Reading the interface between a minibinder and a bacterial transcriptional repressor

The target is a transcriptional repressor, or possibly one domain of it, from an unclassified Candidatus Margulisiibacteriota bacterium.

Target sequence: MEIRESIIRSLKQHSLKVTPQRIAIMEYLSGTKAHPTAENIRAALEKTFPSLSFATIYNTLEMLVETKLVSRLKISEESRINYDFFTDPHHHFYCRICGKVLDVHISCDVARKREVDGHCIEEVHGYFKGVCSQCR

Starting binder, 83 residues: QTAQDKIEDALEEASQEFFAQLERAKPALEEREKKGLEPVLEVTVEGFTFTIRGKTMEQFEYNFPEAKAEFYRAYKRKLRAAQ

This is the structural model for those sequences.
């Protein structure tokens, strides 16, 4: 199944309008692990959608976060807000040199079970800060 | 057009106005920065008022999307309650 068809189905399942702008934003998010900011999304889509406004981008992102199709990442007070299409619980690493937010793979039984001490885990906000392998 | 579609249309329109107020305020924000003053902006849309500020322009830019998100959620609740 093409990613575009899956995106359209997801929007319809949440009773959300299907627009070319929404599809383009979701396609971009689905094709990257760079955890883009709203500024990154606008820059990436500027040639295809030169009139795409930040208002439309942020409204779309808020809708996607509310419906749990995208995660909003706020790693540090000094970092911009990053967005992650891959919403399964996992951990992130913030590099203070390049500013990138990277996925890290940590084996943790509690996070894997989505439960701790009988409580249901809906979100995990664990992250690491330091210097990434590229900036070392 | 469904009730959900009307809510989405209203949210989109209000979001555009929220950002339009930022665009109109940019010269004043830049002038405050030149004077070494903290950036501050008051945004009123659909009866909701937010004062966005930061210690620096960078912090202001981080805080503005948070205010927009709070507005989105508050206005959406108002629209749903009016159904």
């Amino acid at each position: 199944m093409e990613i575009r068809e899956s995106i359209i189905r997801s929007l319809k399942q949440h009773s959300l309008k299907v627009t070319p702008q929404r599809i383009a934003i979701m396609e971009y998010l689905s094709g990257t692990k760079a955890h883009p900011t709203a500024e990154n999304i606008r820059a990436a889509l500027e040639k295809t959608f030169p009139s795409l406004s930040f208002a439309t981008i942020y409204n779309t992102l808020e809708m996607l976060v509310e419906t749990k199709l995208v995660s909003r990442l706020k790693i540090s007070e000094e970092s911009r807000i990053n967005y992650d299409f891959f919403t399964d619980p996992h951990h992130h690493f913030y590099c203070r040199i390049c500013g990138k937010v990277l996925d890290v793979h940590i084996s943790c039984d509690v996070a894997r079970k989505r439960e701790v001490d009988g409580h249901c885990i809906e979100e995990v906000h664990g992250y690491f800060k330091g210097v990434c392998s590229q900036c070392r | 057009q469904t009730a959900q579609d009307k809510i989405e249309d209203a949210l989109e329109e209000a979001s555009q106005e929220f950002f339009a107020q930022l665009e109109r305020a940019k010269p004043a924000l830049e002038e405050r920065e030149k004077k070494g003053l903290e950036p501050v902006l008051e945004v009123t849309v659909e009866g909701f008022t937010f004062t966005i500020r930061g210690k620096t322009m960078e912090q202001f830019e981080y805080n503005f999307p948070e205010a927009k998100a709070e507005f989105y959620r508050a206005y959406k609740r108002k629209l749903r309650a009016a159904q």

The site centers on a helical stretch of the target bearing F54, A55, T56, Y58, N59, E62, M63 and E66. It is flanked by K17 and R22 in one direction and a loop running from K74 to I81 in the other. The binder meets it with two helices. All structures here are modelled, and every change in binding is judged by computation, with nothing measured in the lab.

Each variant is built on and compared with the incumbent, the best design so far. Changes always refer to binder residues.

We begin with E8->D + Y72->Q. In helix 1, E8 forms a salt bridge with target R22, hydrogen bonds to the K17 backbone and rests against L16 and K17. In helix 2, Y72 lies on target N59, E62 and M63. The pair is predicted to be damaging, and no reliable binding pose emerges. Aspartate may be too short for those partners, and glutamine lacks the ring's broad surface, but either could be responsible.

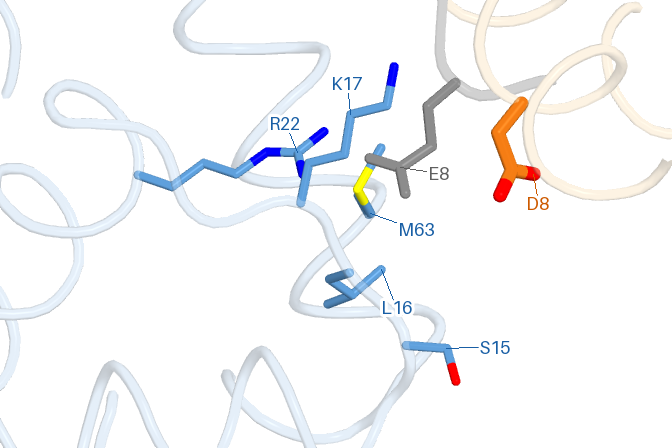
E8->D near target L16, K17 and R22, with the old side chain gray, the new one orange and target residues blue. These views use one predicted model apiece and draw its polar contacts as dashes; a bond that most other predictions lack is treated as absent in the text.

F19->I alters a helix 1 ring that sits against target F54, A55 and Y58. It is predicted to be tolerated, and the incumbent stays. Isoleucine keeps A55 and Y58 but loses F54, while binder Y72 picks up target E66. A smaller hydrophobic side chain apparently covers enough of this patch.

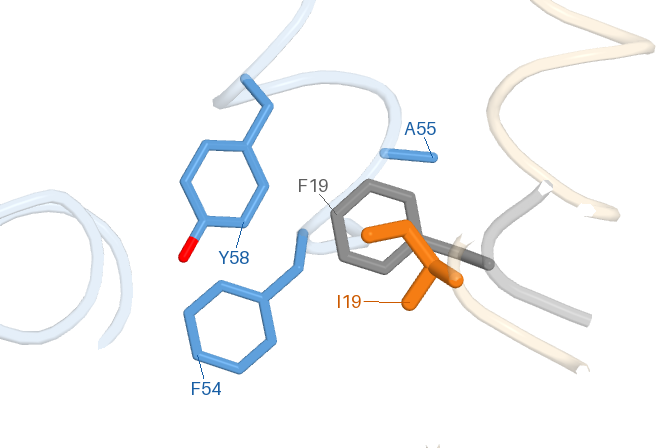
F19->I beside target F54, A55 and Y58.

E61->I replaces a helix 2 glutamate that pairs with target R80. This is predicted to be tolerated, without displacing the incumbent. Isoleucine finds no lasting partner, so the salt bridge seems dispensable in this background.

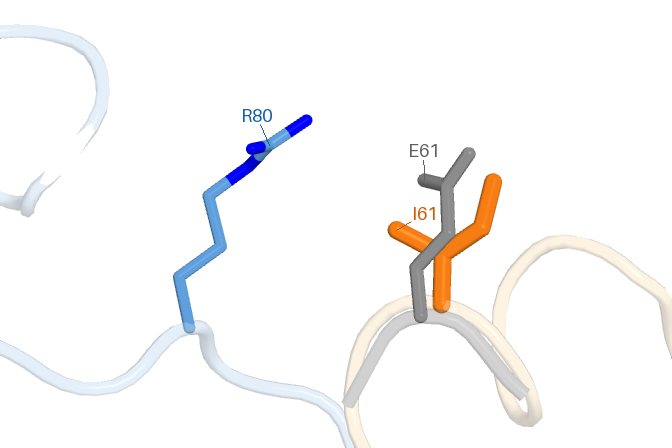
E61->I with target R80.

Next is Q16->Y + Y62->H. In helix 1, Q16 touches target A55, while Y62 in helix 2 lies along the target loop from E77 to R80 and hydrogen bonds to the E78 backbone. The predicted effect is neutral, so neither is kept. Y16 retains A55 and adds hydrogen bonds to target S53 and T56. H62 loses E78 and bonds to the S79 backbone instead. Extra hydrogen bonds need not mean a better design.

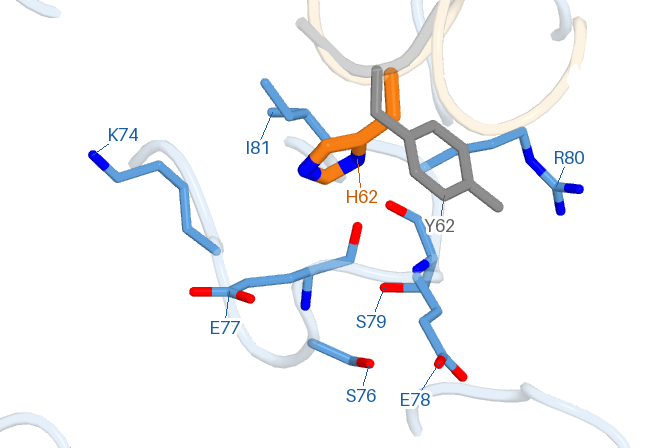
Y62->H along target E77, E78, S79 and R80.

Q16->H changes that same neighbor of target A55 on its own. It is predicted to be advantageous and becomes the incumbent. Histidine also touches just A55, so the contacts leave the gain unexplained.

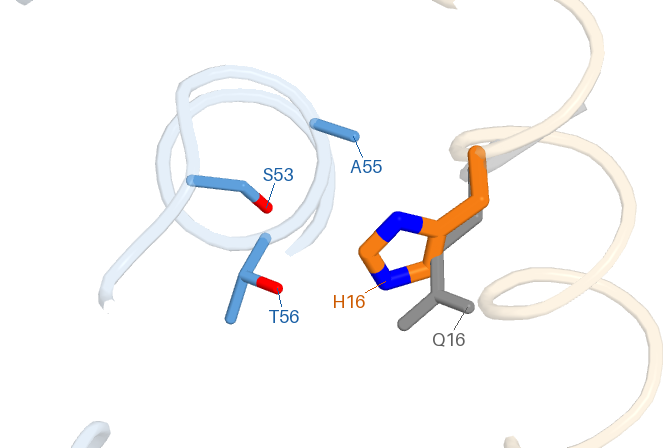
Q16->H near target S53, A55 and T56.

E61->I is now tried with H16 present, where E61 has no consistent target contact. This time it is predicted to be severely damaging, with no dependable pose. A lost contact cannot account for that, and the earlier result evidently does not transfer between backgrounds.

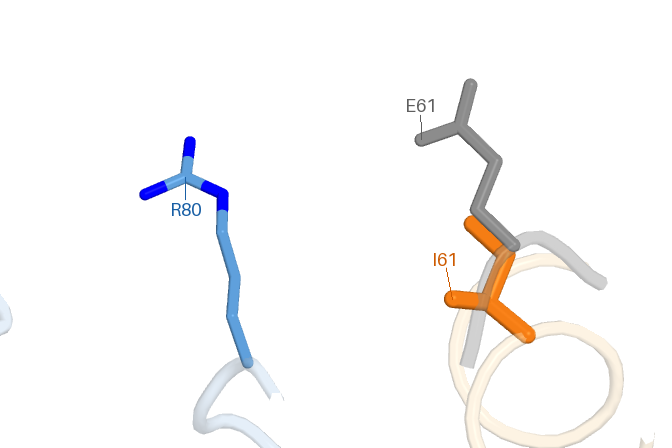
E61->I and target R80.

F19->H + T56->N combines the ring over target F54, A55 and Y58 with a binder loop residue that has no regular target contact. Together they are predicted to be very damaging, and the model cannot place the binder confidently. Histidine may be too polar for the patch, though the loop change could also matter.

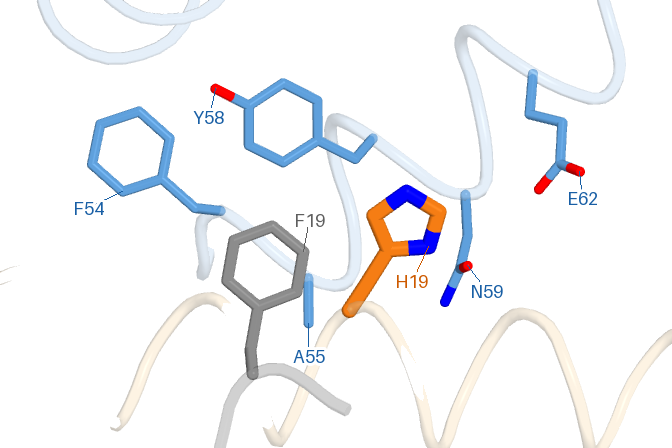
F19->H among target F54, A55 and Y58.

In F50->Y + P65->A, F50 belongs to a binder strand with no stable target contact, and P65 in helix 2 touches target Y58. The variant is predicted to be strongly advantageous, and both changes enter the incumbent. Y50 still has no partner and A65 still meets Y58. Binder S15 gains packing against target A55, while Y62 loses target S79. Replacing proline plausibly steadies the helix by restoring a backbone NH, but neither change is tested alone.

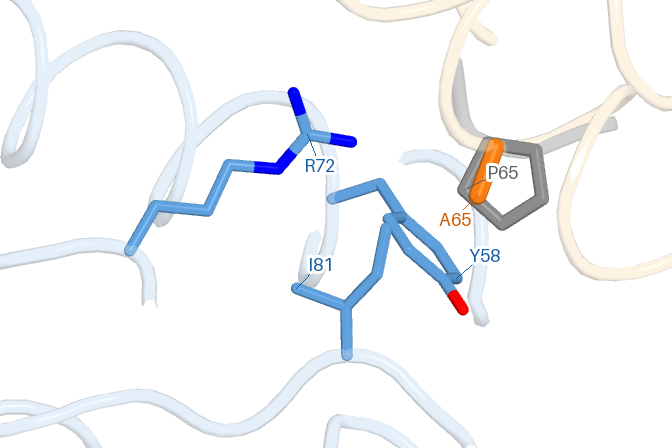
P65->A with target Y58, R72 and I81.

Q4->L + E12->V alters helix 1, where Q4 grazes target S15 and L16, and E12 hydrogen bonds to target T56 and N59. The pair is predicted to be highly damaging, leaving no credible pose. Valine cannot make those bonds and favors helices less, a likely cause that cannot be separated from the effect of L4.

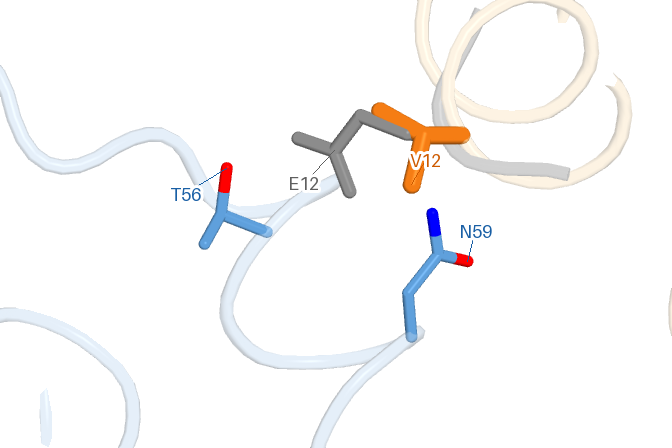
E12->V facing target T56 and N59.

E61->I returns on the incumbent carrying Y50 and A65, in which E61 again lacks a persistent partner. It is predicted to be severely damaging, without a trustworthy pose. The contacts again offer no explanation.

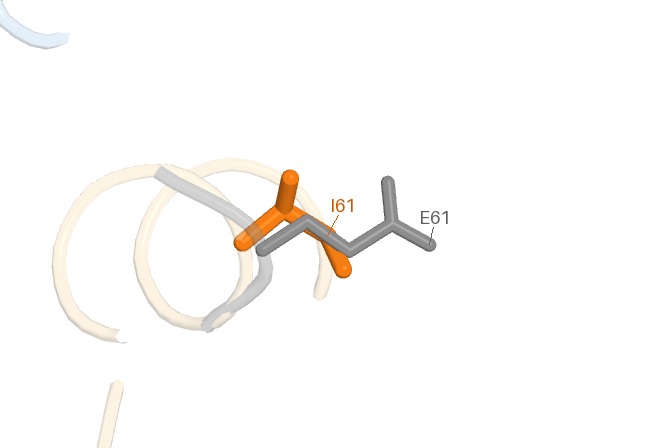
E61->I, with no target residue close enough to be drawn.

L11->N changes a helix 1 leucine that only brushes target N59. It is predicted to be very damaging. N11 makes a backbone hydrogen bond with N59, binder S15 and K68 also bond to N59, and binder R73 pairs with target E62. However, E8 loses its packing against target K17, and S15 loses its packing on N59 and its bond to the A55 backbone. Leucine may be supporting the binder's own structure in a way that polar asparagine cannot.

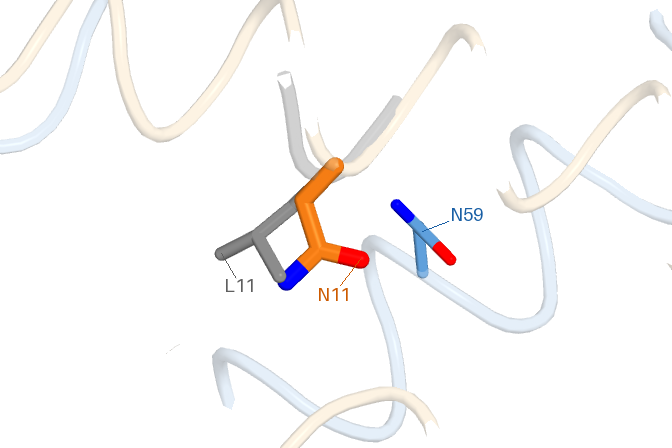
L11->N next to target N59.

A69->G removes a helix 2 methyl group from a residue that nestles against target E62 and shares a backbone hydrogen bond with it. This is predicted to be heavily damaging. Glycine hardly reaches E62, whose salt bridge passes from binder K68 to R73. Lost packing and a more flexible helix probably both contribute.

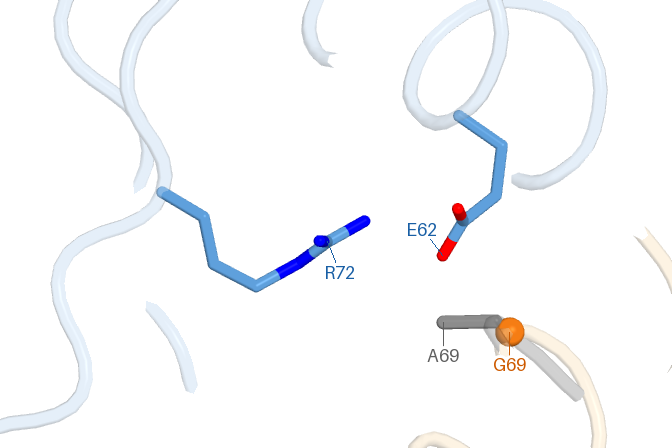
A69->G near target E62 and R72.

E12->S + Y72->F changes the hydrogen bonding partner of target T56 and N59, along with the ring over target N59, E62 and M63. The combination is predicted to be severely damaging, and no convincing pose remains. Serine may fall short of its partners and phenylalanine lacks the hydroxyl, but their effects cannot be told apart.

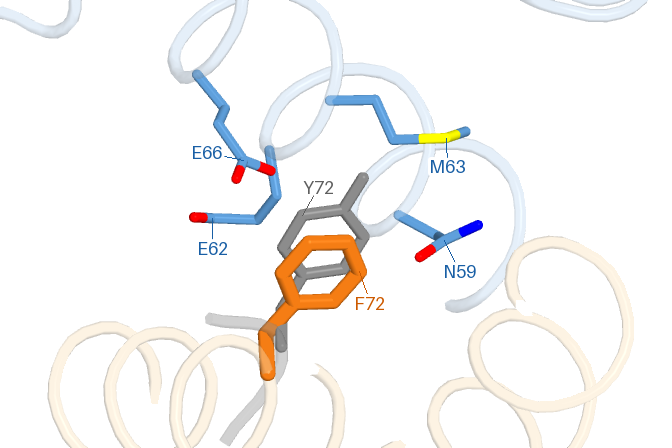
Y72->F against target N59, E62, M63 and E66.

Y62->D + K68->F acts on helix 2, where Y62 now touches target E77 and I81, and K68 pairs with target E62. It is predicted to be advantageous, and both changes join the incumbent. D62 forms salt bridges with target K74 and R80, contacts R80 and I81, and hydrogen bonds to the I81 backbone. F68 spreads over target Y58, N59 and E62. Binder S15 trades its A55 contacts for a hydrogen bond to N59, and E61 comes near the like-charged target E39. An acid matching the basic loop and a ring covering the helix could each explain the gain.

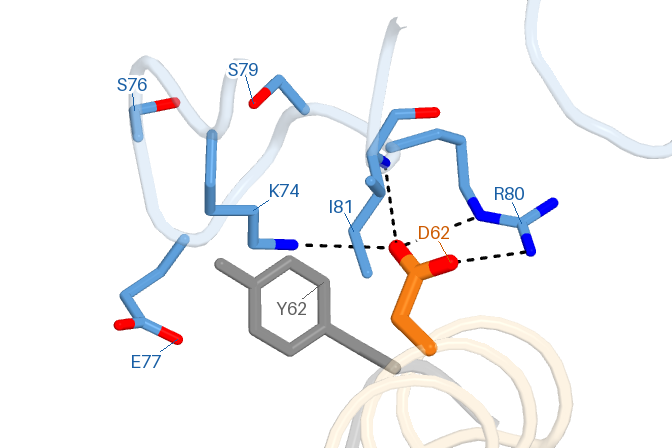
Y62->D beside target K74, R80 and I81.

F19->Q + E61->P replaces the ring on target F54, A55 and Y58, plus a glutamate that now pairs with target R80 and sits near E39. The variant is predicted to be strongly damaging. Q19 keeps only A55, and P61 merely skims E39, Y58 and R80. Reduced hydrophobic cover and a proline in helix 2 are both plausible causes.

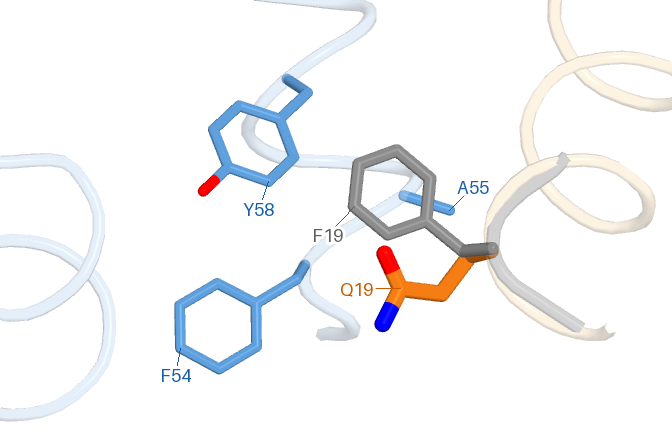
F19->Q by target F54, A55 and Y58.

Q1->Y + K76->R pairs a terminal residue lacking steady target contact with a helix 2 lysine that leans on target E66 and forms a salt bridge with it. This is predicted to be tolerated, and the incumbent stands. Y1 finds no partner, R76 preserves both interactions, and binder E58 gains a salt bridge with target R80. Either positive side chain seems to serve.

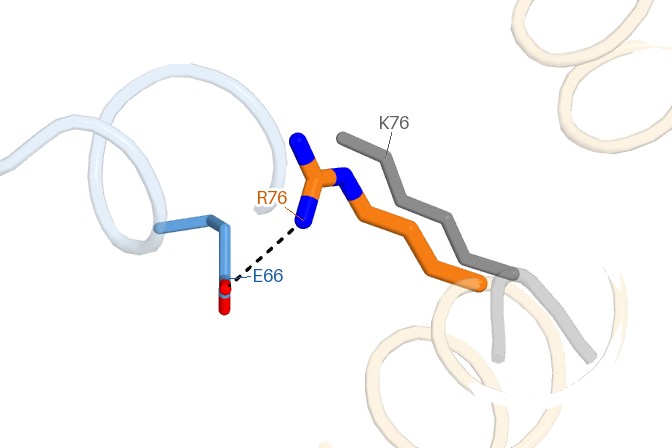
K76->R with target E66.

The best design overall carries Q16->H + F50->Y + Y62->D + P65->A + K68->F. Its modelled interface is confident, and it is predicted to be far better than the start.

Final sequence: QTAQDKIEDALEEASHEFFAQLERAKPALEEREKKGLEPVLEVTVEGFTYTIRGKTMEQFEDNFAEAFAEFYRAYKRKLRAAQ

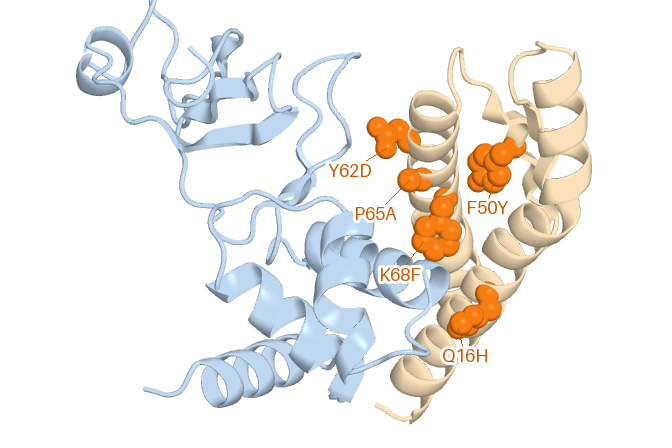
The final complex, with the target pale blue, the binder pale orange and side chains that differ from the start as orange spheres.

For this target, the predictions favor a hydrophobic center with matched charges around it. On binder helix 1, that means acids at 8 and 9 facing target R22 and K17, glutamate at 12 and histidine at 16 near target T56, leucine at 11, and phenylalanine or isoleucine at 19 over target A55 and Y58. On helix 2, they favor aspartate at 62 for target K74 and R80, alanines at 65 and 69, rings at 68 and 72 against the target helix, and lysine or arginine at 76 for target E66. Binder Y50, D62, A65 and F68 are supported only as parts of paired changes.

The predictions argue against asparagine at 11, glycine at 69 and, once H16 is present, isoleucine at 61. With less certainty, because these come from pairs, they also discourage shortening E8 or E12, making position 19 polar, replacing Y72 and putting proline in helix 2.